# Reading a nanobody interface through its side chains

The target is an acylphosphatase-like domain-containing protein from unclassified Candidatus Micrarchaeota, and the binder is a 113-residue nanobody.

Target sequence: MSEMVQTTVMVQGDVDSQKFKAACTNAARALALKGTINPLGQGSAKVVVRGRKDAITAFTAKLSGMGAETVNVLHTIPVNQAKQGYLNFTT

Starting nanobody: QVQLQESGGGLVQAGGSLRLSCAASGNPYEFLVLGWYRQAPGKEREFVAAIGWLGNTAYADSVKGRFTISRDNAKNTVYLQMNSLKPEDTAVYYCASFNGDYWGQGTQVTVSS

Modelled complex:
């Protein structure tokens, strides 16, 4: 069974649109991931996801197909060390 | 609580270098990911660079190859080394935490031609 982690990802590209946010939300929910997406402006966004490590790996692989030109994983931490709680995936 | 304090801004000639510092204090779990943003007059704030606790980085395309972000976790400090500066790099530079949405007050960088 895969470890529960929280991963912070920076994405760049066509990532400010409602289309991208909806695609992220749908993909995260399909993979039972919680977290959030926060636009940072100028084609950049921060995505925080919490869930199974294998699900997060699948999620980050999908980001390129949804409009992200670059995907940079900045940090991964086990859930028991993460401060922020998430009940679902929000935009 | 988190406090972020930028320093190192100033006036520099085009082609020159500056090093910005961001000293963070408070709960370390609020600075696992830190970044730099900038805002020029009349423009939207834009992402410059970010760094995770273990050193993973991301850069805006406009600064790749010229700017380097680094951190010293023992000092809770993040650095932005800015080389080959151009007049279009003129802006207020803000340090920010990604987890807590905390921002510093900004430091002015002015690049003269």
């Amino acid at each position: 069974m895969s470890e529960m982690v929280q991963t912070t990802v920076m994405v760049q590209g066509d990532v400010d649109s409602q289309k991208f946010k909806a695609a992220c939300t749908n993909a995260a929910r399909a993979l039972a991931l919680k977290g959030t997406i926060n636009p940072l402006g100028q084609g950049s966004a921060k995505v925080v996801v919490r869930g199974r490590k294998d699900a997060i790996t699948a999620f980050t692989a999908k980001l390129s197909g949804m409009g992200a030109e670059t995907v940079n994983v900045l940090h991964t931490i086990p859930v028991n060390q993460a401060k922020q709680g998430y009940l679902n995936f929000t935009t | 609580q988190v406090q972020l304090q930028e320093s190192g801004g100033g006036l520099v000639q085009a082609g020159g270098s500056l090093r910005l510092s961001c000293a963070a204090s408070g709960n370390p779990y609020e600075f696992l990911v830190l970044g730099w943003y900038r805002q020029a007059p009349g423009k939207e704030r834009e992402f410059v660079a970010a760094i995770g606790w273990l050193g993973n980085t991301a850069y805006a395309d406009s600064v790749k190859g010229r700017f380097t972000i680094s951190r010293d976790n023992a000092k809770n400090t993040v650095y932005l080394q800015m080389n080959s500066l151009k007049p279009e790099d003129t802006a207020v530079y803000y340090c920010a935490s990604f987890n807590g949405d905390y921002w510093g007050q900004g430091t002015q960088v002015t690049v003269s031609s």

Every structure here is computed, and effects on binding are judged from those models rather than measured. Residues are numbered sequentially along each chain, not by an antibody scheme. Target residues are always labelled as such; all others belong to the nanobody.

The starting design sits mainly on the target's strands. In CDR1, Glu30 forms a salt bridge with target Lys83, Leu32 rests on target His75, and Val33 meets target Thr8, Leu74 and His75. In CDR2, Trp53 lies against target His75, Asn56 hydrogen-bonds to the backbone of target Val73, and Ala58 touches target Met10 and Asn72. Framework residues Tyr37, Glu46 and Phe47 contact target Leu40, Gln42 and Met10, respectively, while Phe98 in CDR3 lies against target Met10, Leu40 and Lys46.

Each variant is built on and compared with the reference, the best design so far, beginning with this one.

## Leu32 to Asn and Gly52 to Met

Leu32 rests on target His75, and Gly52 grazes target Leu74. Are Asn32 and Met52 together predicted to help or hurt binding?

Result: They hurt, and the variant has no reliable placement on the target. Asn offers less nonpolar surface and Met adds bulk close to the target, so either could be responsible.

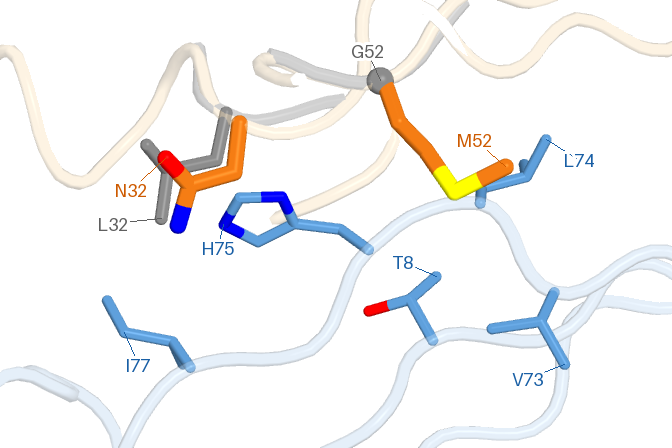
Leu32 to Asn and Gly52 to Met, laid onto the earlier pose near target Leu74 and His75, with old side chains gray, new ones orange and target residues blue. Only one of the repeated predictions is pictured each time, with dashes for its possible hydrogen bonds; the description keeps to bonds found in a majority of the models.

## Phe98 to Trp

Phe98 contacts target Met10, Leu40 and Lys46, and its backbone hydrogen-bonds to that lysine. Does Trp enhance predicted binding?

Result: No, it reduces it. No dependable binding position emerges, perhaps because the double ring is too large for this spot.

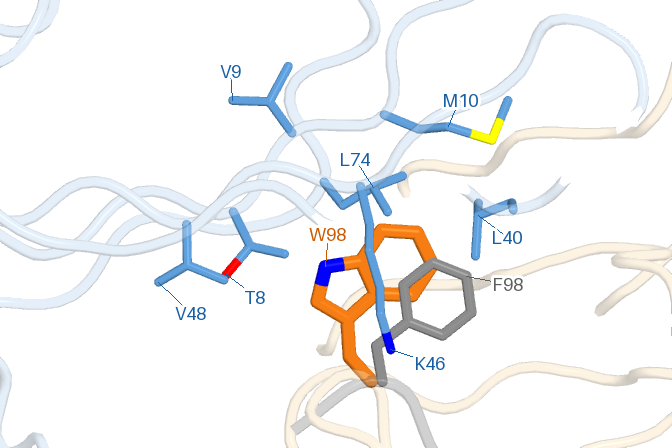
Phe98 to Trp near target Met10, Leu40 and Lys46.

## Glu30 to Asp

Glu30 pairs with target Lys83, a loop residue. If it were shortened to Asp, would predicted binding suffer?

Result: No, it would improve, and this variant becomes the reference. Asp30 keeps the salt bridge and also nestles against the lysine. Elsewhere, Tyr29 gains a hydrogen bond to target Gln81, and Phe47 gains side-chain contact and a backbone hydrogen bond with target Leu40. The shorter acid may let the nanobody settle closer.

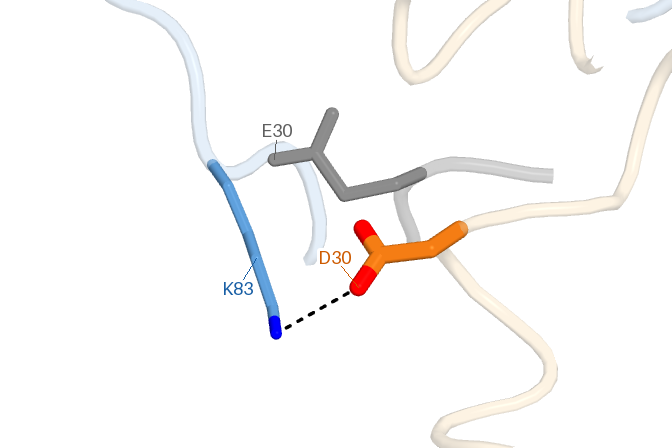
Glu30 to Asp beside target Lys83.

## Leu54 to Asp

Leu54, in CDR2, has no consistent contact with the target. Is Asp a gain-of-affinity change in the model?

Result: No, predicted affinity is about the same, and the reference stays. Asp54 only brushes target His75, suggesting a peripheral position.

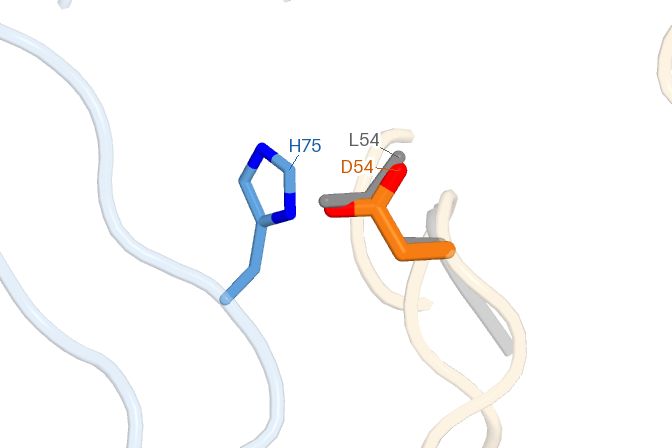
Leu54 to Asp near target His75.

## Gly52 to Met

Gly52 lies just within reach of target Leu74. Is Met, now on its own, expected to help or hurt binding?

Result: It hurts badly, leaving no convincing complex. Glycine has no side chain, and there is probably too little room here for a long one.

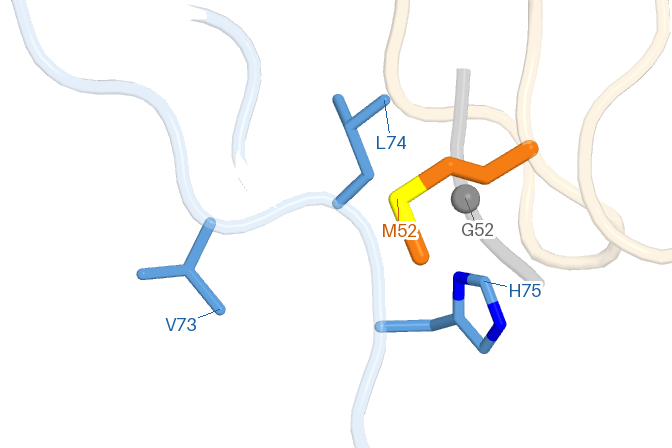
Gly52 to Met near target Val73, Leu74 and His75.

## Tyr29 to Phe and Phe98 to Leu

Tyr29 leans on and hydrogen-bonds to target Gln81, while Phe98 sits against target Met10 and Lys46. Does the Phe29 and Leu98 variant enhance predicted binding?

Result: No, it greatly reduces it, and the nanobody cannot be placed reliably. A hydroxyl and an aromatic ring disappear together, so their effects cannot be separated.

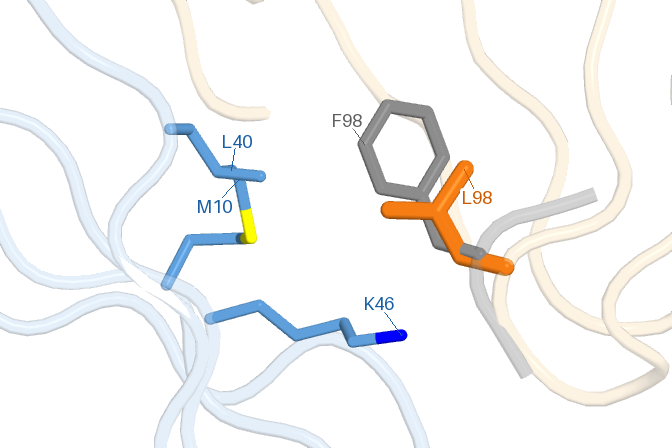
Phe98 to Leu near target Met10, Leu40 and Lys46.

## Tyr29 to Phe and Asp101 to Phe

Tyr29 contacts target Gln81. Asp101, in CDR3, forms a salt bridge with target Lys46 and a hydrogen bond with target Gln84. If both became Phe, would predicted binding suffer?

Result: Yes, severely, with no trustworthy arrangement of the complex. Both changes replace polar groups with nonpolar surface beside polar partners, which may be costly. Phe29 is common to this variant and the previous one, but is never tested alone.

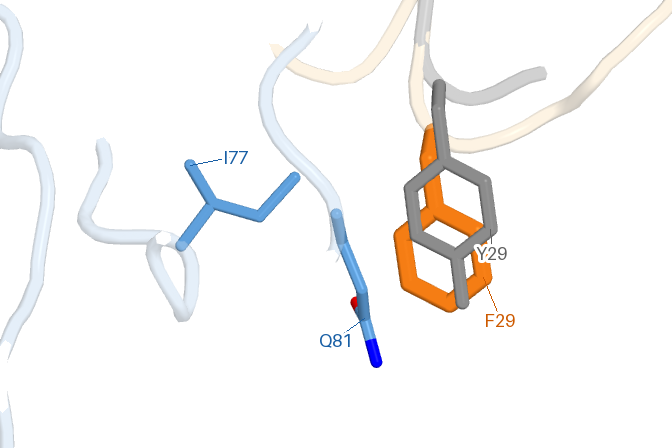
Tyr29 to Phe near target Ile77 and Gln81.

## Asp30 to Glu and Phe98 to Met

Asp30 pairs with target Lys83, and Phe98 touches target Met10 and Lys46. Do Glu30 and Met98 bring a gain in predicted affinity?

Result: No, they reduce it. Glu30 makes no lasting contact. Met98 still touches target Met10 and keeps the backbone hydrogen bond to target Lys46, but no longer lies against that lysine. Val33 trades target Thr8 for His75, and Asp101 loses its salt bridge. Undoing the earlier gain at position 30 may explain part of the decline.

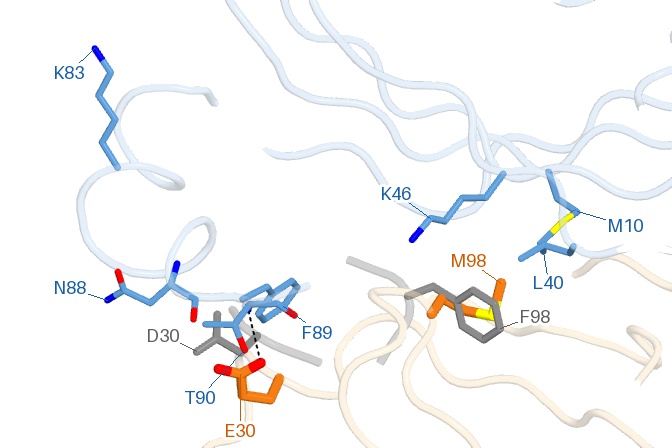
Asp30 to Glu and Phe98 to Met, with target Met10, Leu40, Lys46 and Lys83.

## Asp30 to Arg and Gly52 to Pro

Asp30 is salt-bridged to target Lys83, and Gly52 skims target Leu74. Are Arg30 and Pro52 predicted to help or hurt binding?

Result: They hurt greatly, and no credible binding position remains. Arg could repel the lysine, and Pro could distort CDR2.

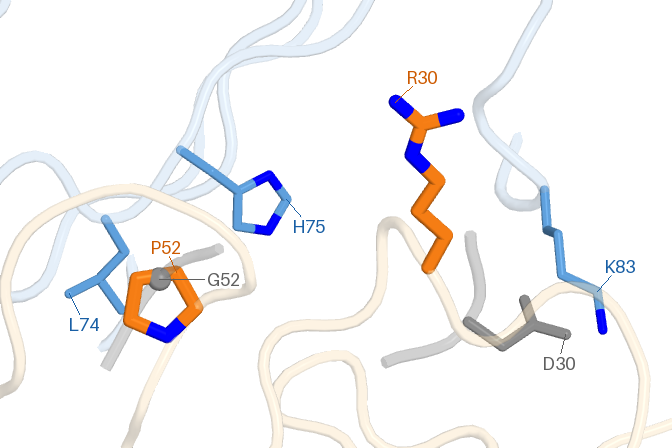
Asp30 to Arg and Gly52 to Pro, with target Leu74, His75 and Lys83.

## Asn99 to Asp

Asn99, in CDR3, lightly touches target Thr8 and Gln84. Does Asp enhance predicted binding?

Result: No, it is essentially unaltered, and the reference stays. Asp99 finds no regular partner. The salt bridge from Asp101 to target Lys46 also disappears, so that pairing seems dispensable.

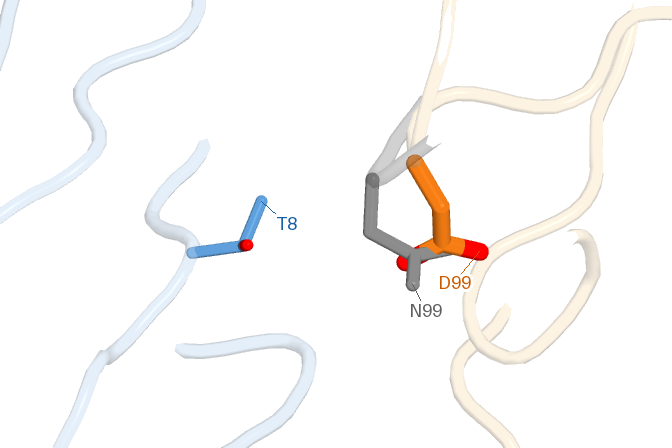
Asn99 to Asp near target Thr8.

## Pro28 to Lys and Leu32 to Tyr

Both sit in CDR1, where Pro28 makes no sustained contact and Leu32 rests on target His75 and Ile77. With Lys28 and Tyr32, would predicted binding suffer?

Result: No, it would improve, and both changes enter the reference. Tyr32 keeps the same partners, Lys28 has none, and Tyr29 loses its hydrogen bond to target Gln81. A broad ring may cover the histidine and isoleucine better, but removing proline could also relax the loop.

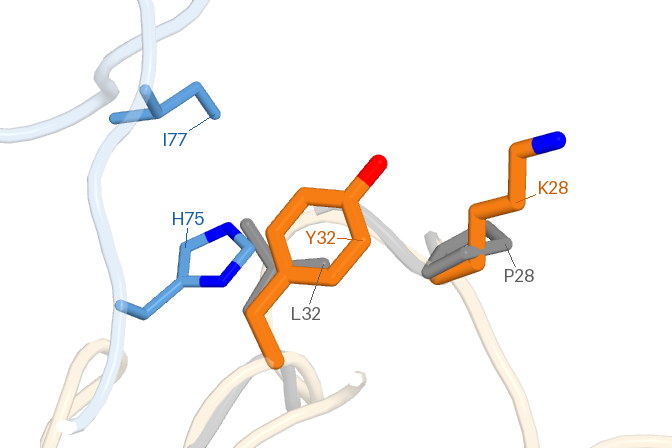
Pro28 to Lys and Leu32 to Tyr, with target His75 and Ile77.

## Val33 to Asp and Gly52 to Asp

Val33 fits against target Thr8, Leu74 and His75, with Gly52 just reaching the same leucine. Is Asp at both positions a gain for predicted affinity?

Result: No, affinity drops sharply, and the model gives no reliable complex. Burying acids against a largely nonpolar patch probably costs them their water without supplying good partners.

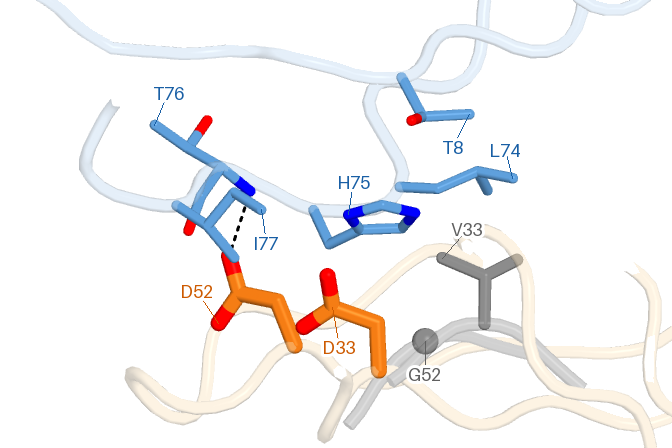
Val33 to Asp and Gly52 to Asp near target Thr8, Leu74 and His75.

## Val33 to Phe and Trp53 to Asn

Val33 contacts target Thr8, Leu74 and His75, while Trp53 now only grazes the latter pair. Are Phe33 and Asn53 expected to help or hurt binding?

Result: They hurt severely, leaving the nanobody's position uncertain. Phe may crowd the space that Val fills, although losing the Trp ring could also matter.

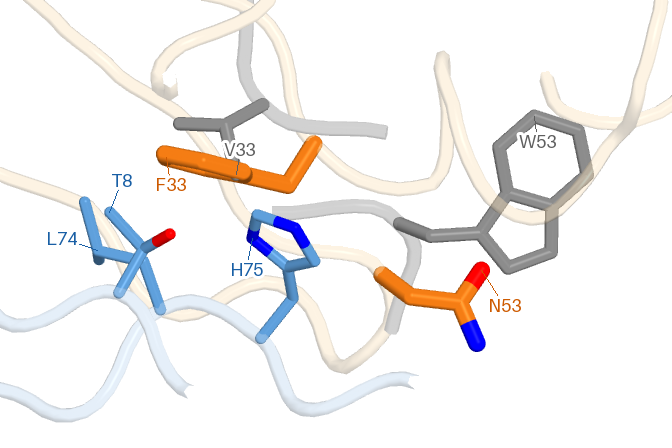
Val33 to Phe and Trp53 to Asn near target Thr8, Leu74 and His75.

## Val33 to Leu and Trp53 to Asn

Val33 and Trp53 again start beside target Leu74 and His75. Does the Leu33 and Asn53 variant enhance predicted binding?

Result: No, it greatly reduces it. Asn53 hydrogen-bonds to target His75 and the backbone of target Thr76, while Ala58 and Phe98 gain contacts. However, Leu33 no longer reaches target Leu74, and Tyr32, Glu46 and Phe47 lose target Ile77, Gln42 and Ser44, respectively. The interface seems to shift, and the new hydrogen bonds do not compensate. Neither change is tested alone.

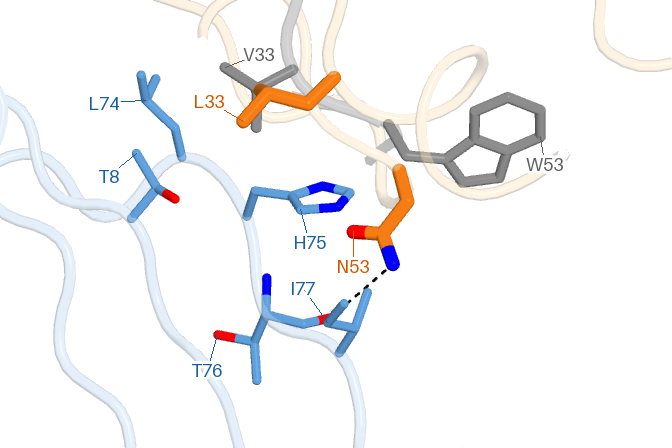
Val33 to Leu and Trp53 to Asn near target Leu74, His75 and Thr76.

## Tyr29 to Glu and Asn99 to Asp

Tyr29 now only brushes target Ile77 and Gln81, and Asn99 has no stable partner. With Glu29 and Asp99, would predicted binding suffer?

Result: No, it would improve, and both changes join the reference. Glu29 lies against target Lys83, while Asp99 remains unengaged. Asp99 alone was neutral on an earlier reference, so Glu29 is the likelier contributor. More negative charge near the lysine may help, even without a new salt bridge.

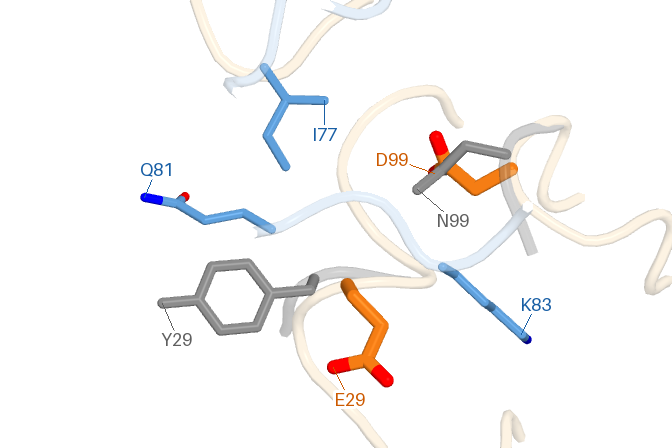
Tyr29 to Glu and Asn99 to Asp, with target Ile77, Gln81 and Lys83.

## Phe98 to Tyr

Phe98 sits on target Met10 and Leu40, with a backbone hydrogen bond to target Lys46. Is Tyr a gain-of-affinity change in the model?

Result: No, it reduces predicted affinity. Tyr98 keeps the leucine contact and the hydrogen bond but loses target Met10. The added hydroxyl may push the ring out of its preferred position.

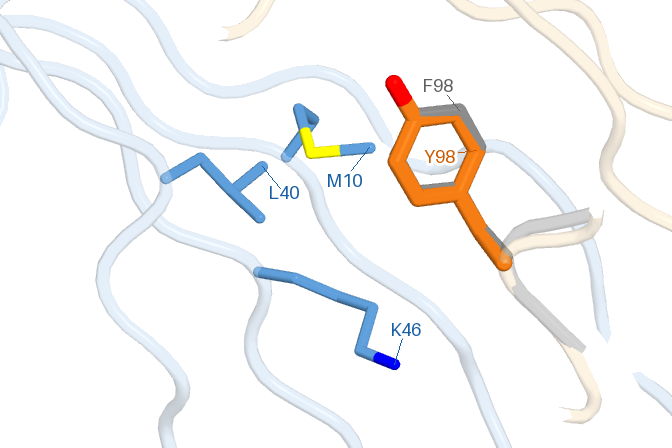
Phe98 to Tyr near target Met10, Leu40 and Lys46.

## The resulting design

The best design overall carries Lys28, Glu29, Asp30, Tyr32 and Asp99. Its interface is modelled with confidence, and it is predicted to bind far better than the starting nanobody.

Final nanobody: QVQLQESGGGLVQAGGSLRLSCAASGNKEDFYVLGWYRQAPGKEREFVAAIGWLGNTAYADSVKGRFTISRDNAKNTVYLQMNSLKPEDTAVYYCASFDGDYWGQGTQVTVSS

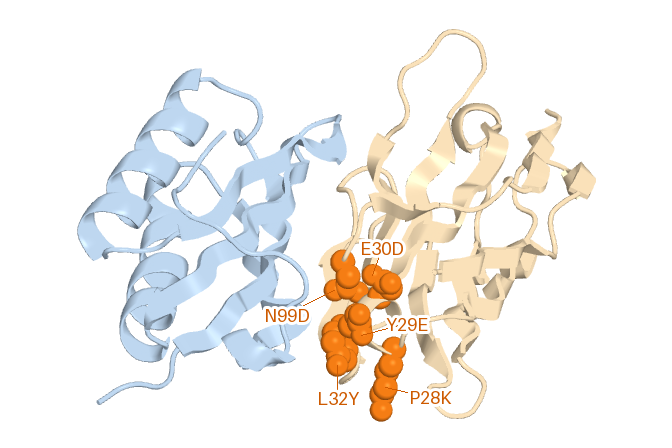
The final complex, with the target pale blue, the nanobody pale orange and side chains that differ from the start as orange spheres.

## What this target wants from a binder

The predictions favor close-fitting nonpolar side chains over the target's strands. Phe98 suits target Met10 and Leu40, supported by Phe47 and Tyr37, and every variant replacing it fares worse. Around target Leu74 and His75, the models favor compact Val33 and Gly52, with Trp53 retained and Tyr32 extending to target Ile77, though most of this evidence comes from paired changes.

Polar contacts complete the modelled interface. Target Lys83 favors acids, with Asp preferred to Glu at position 30 and Glu29 alongside. Asn56 hydrogen-bonds to the backbone of target Val73, Glu46 to target Gln42, and Asp101 pairs with target Lys46. Positions 54 and 99 tolerate Asp. Asp61 sits near the like-charged target Glu69, a possible repulsion that remains untested.

The predictions argue against bulk at position 52, larger or charged residues at 33, a positive charge facing target Lys83, and trading well-fitted packing for extra hydrogen bonds.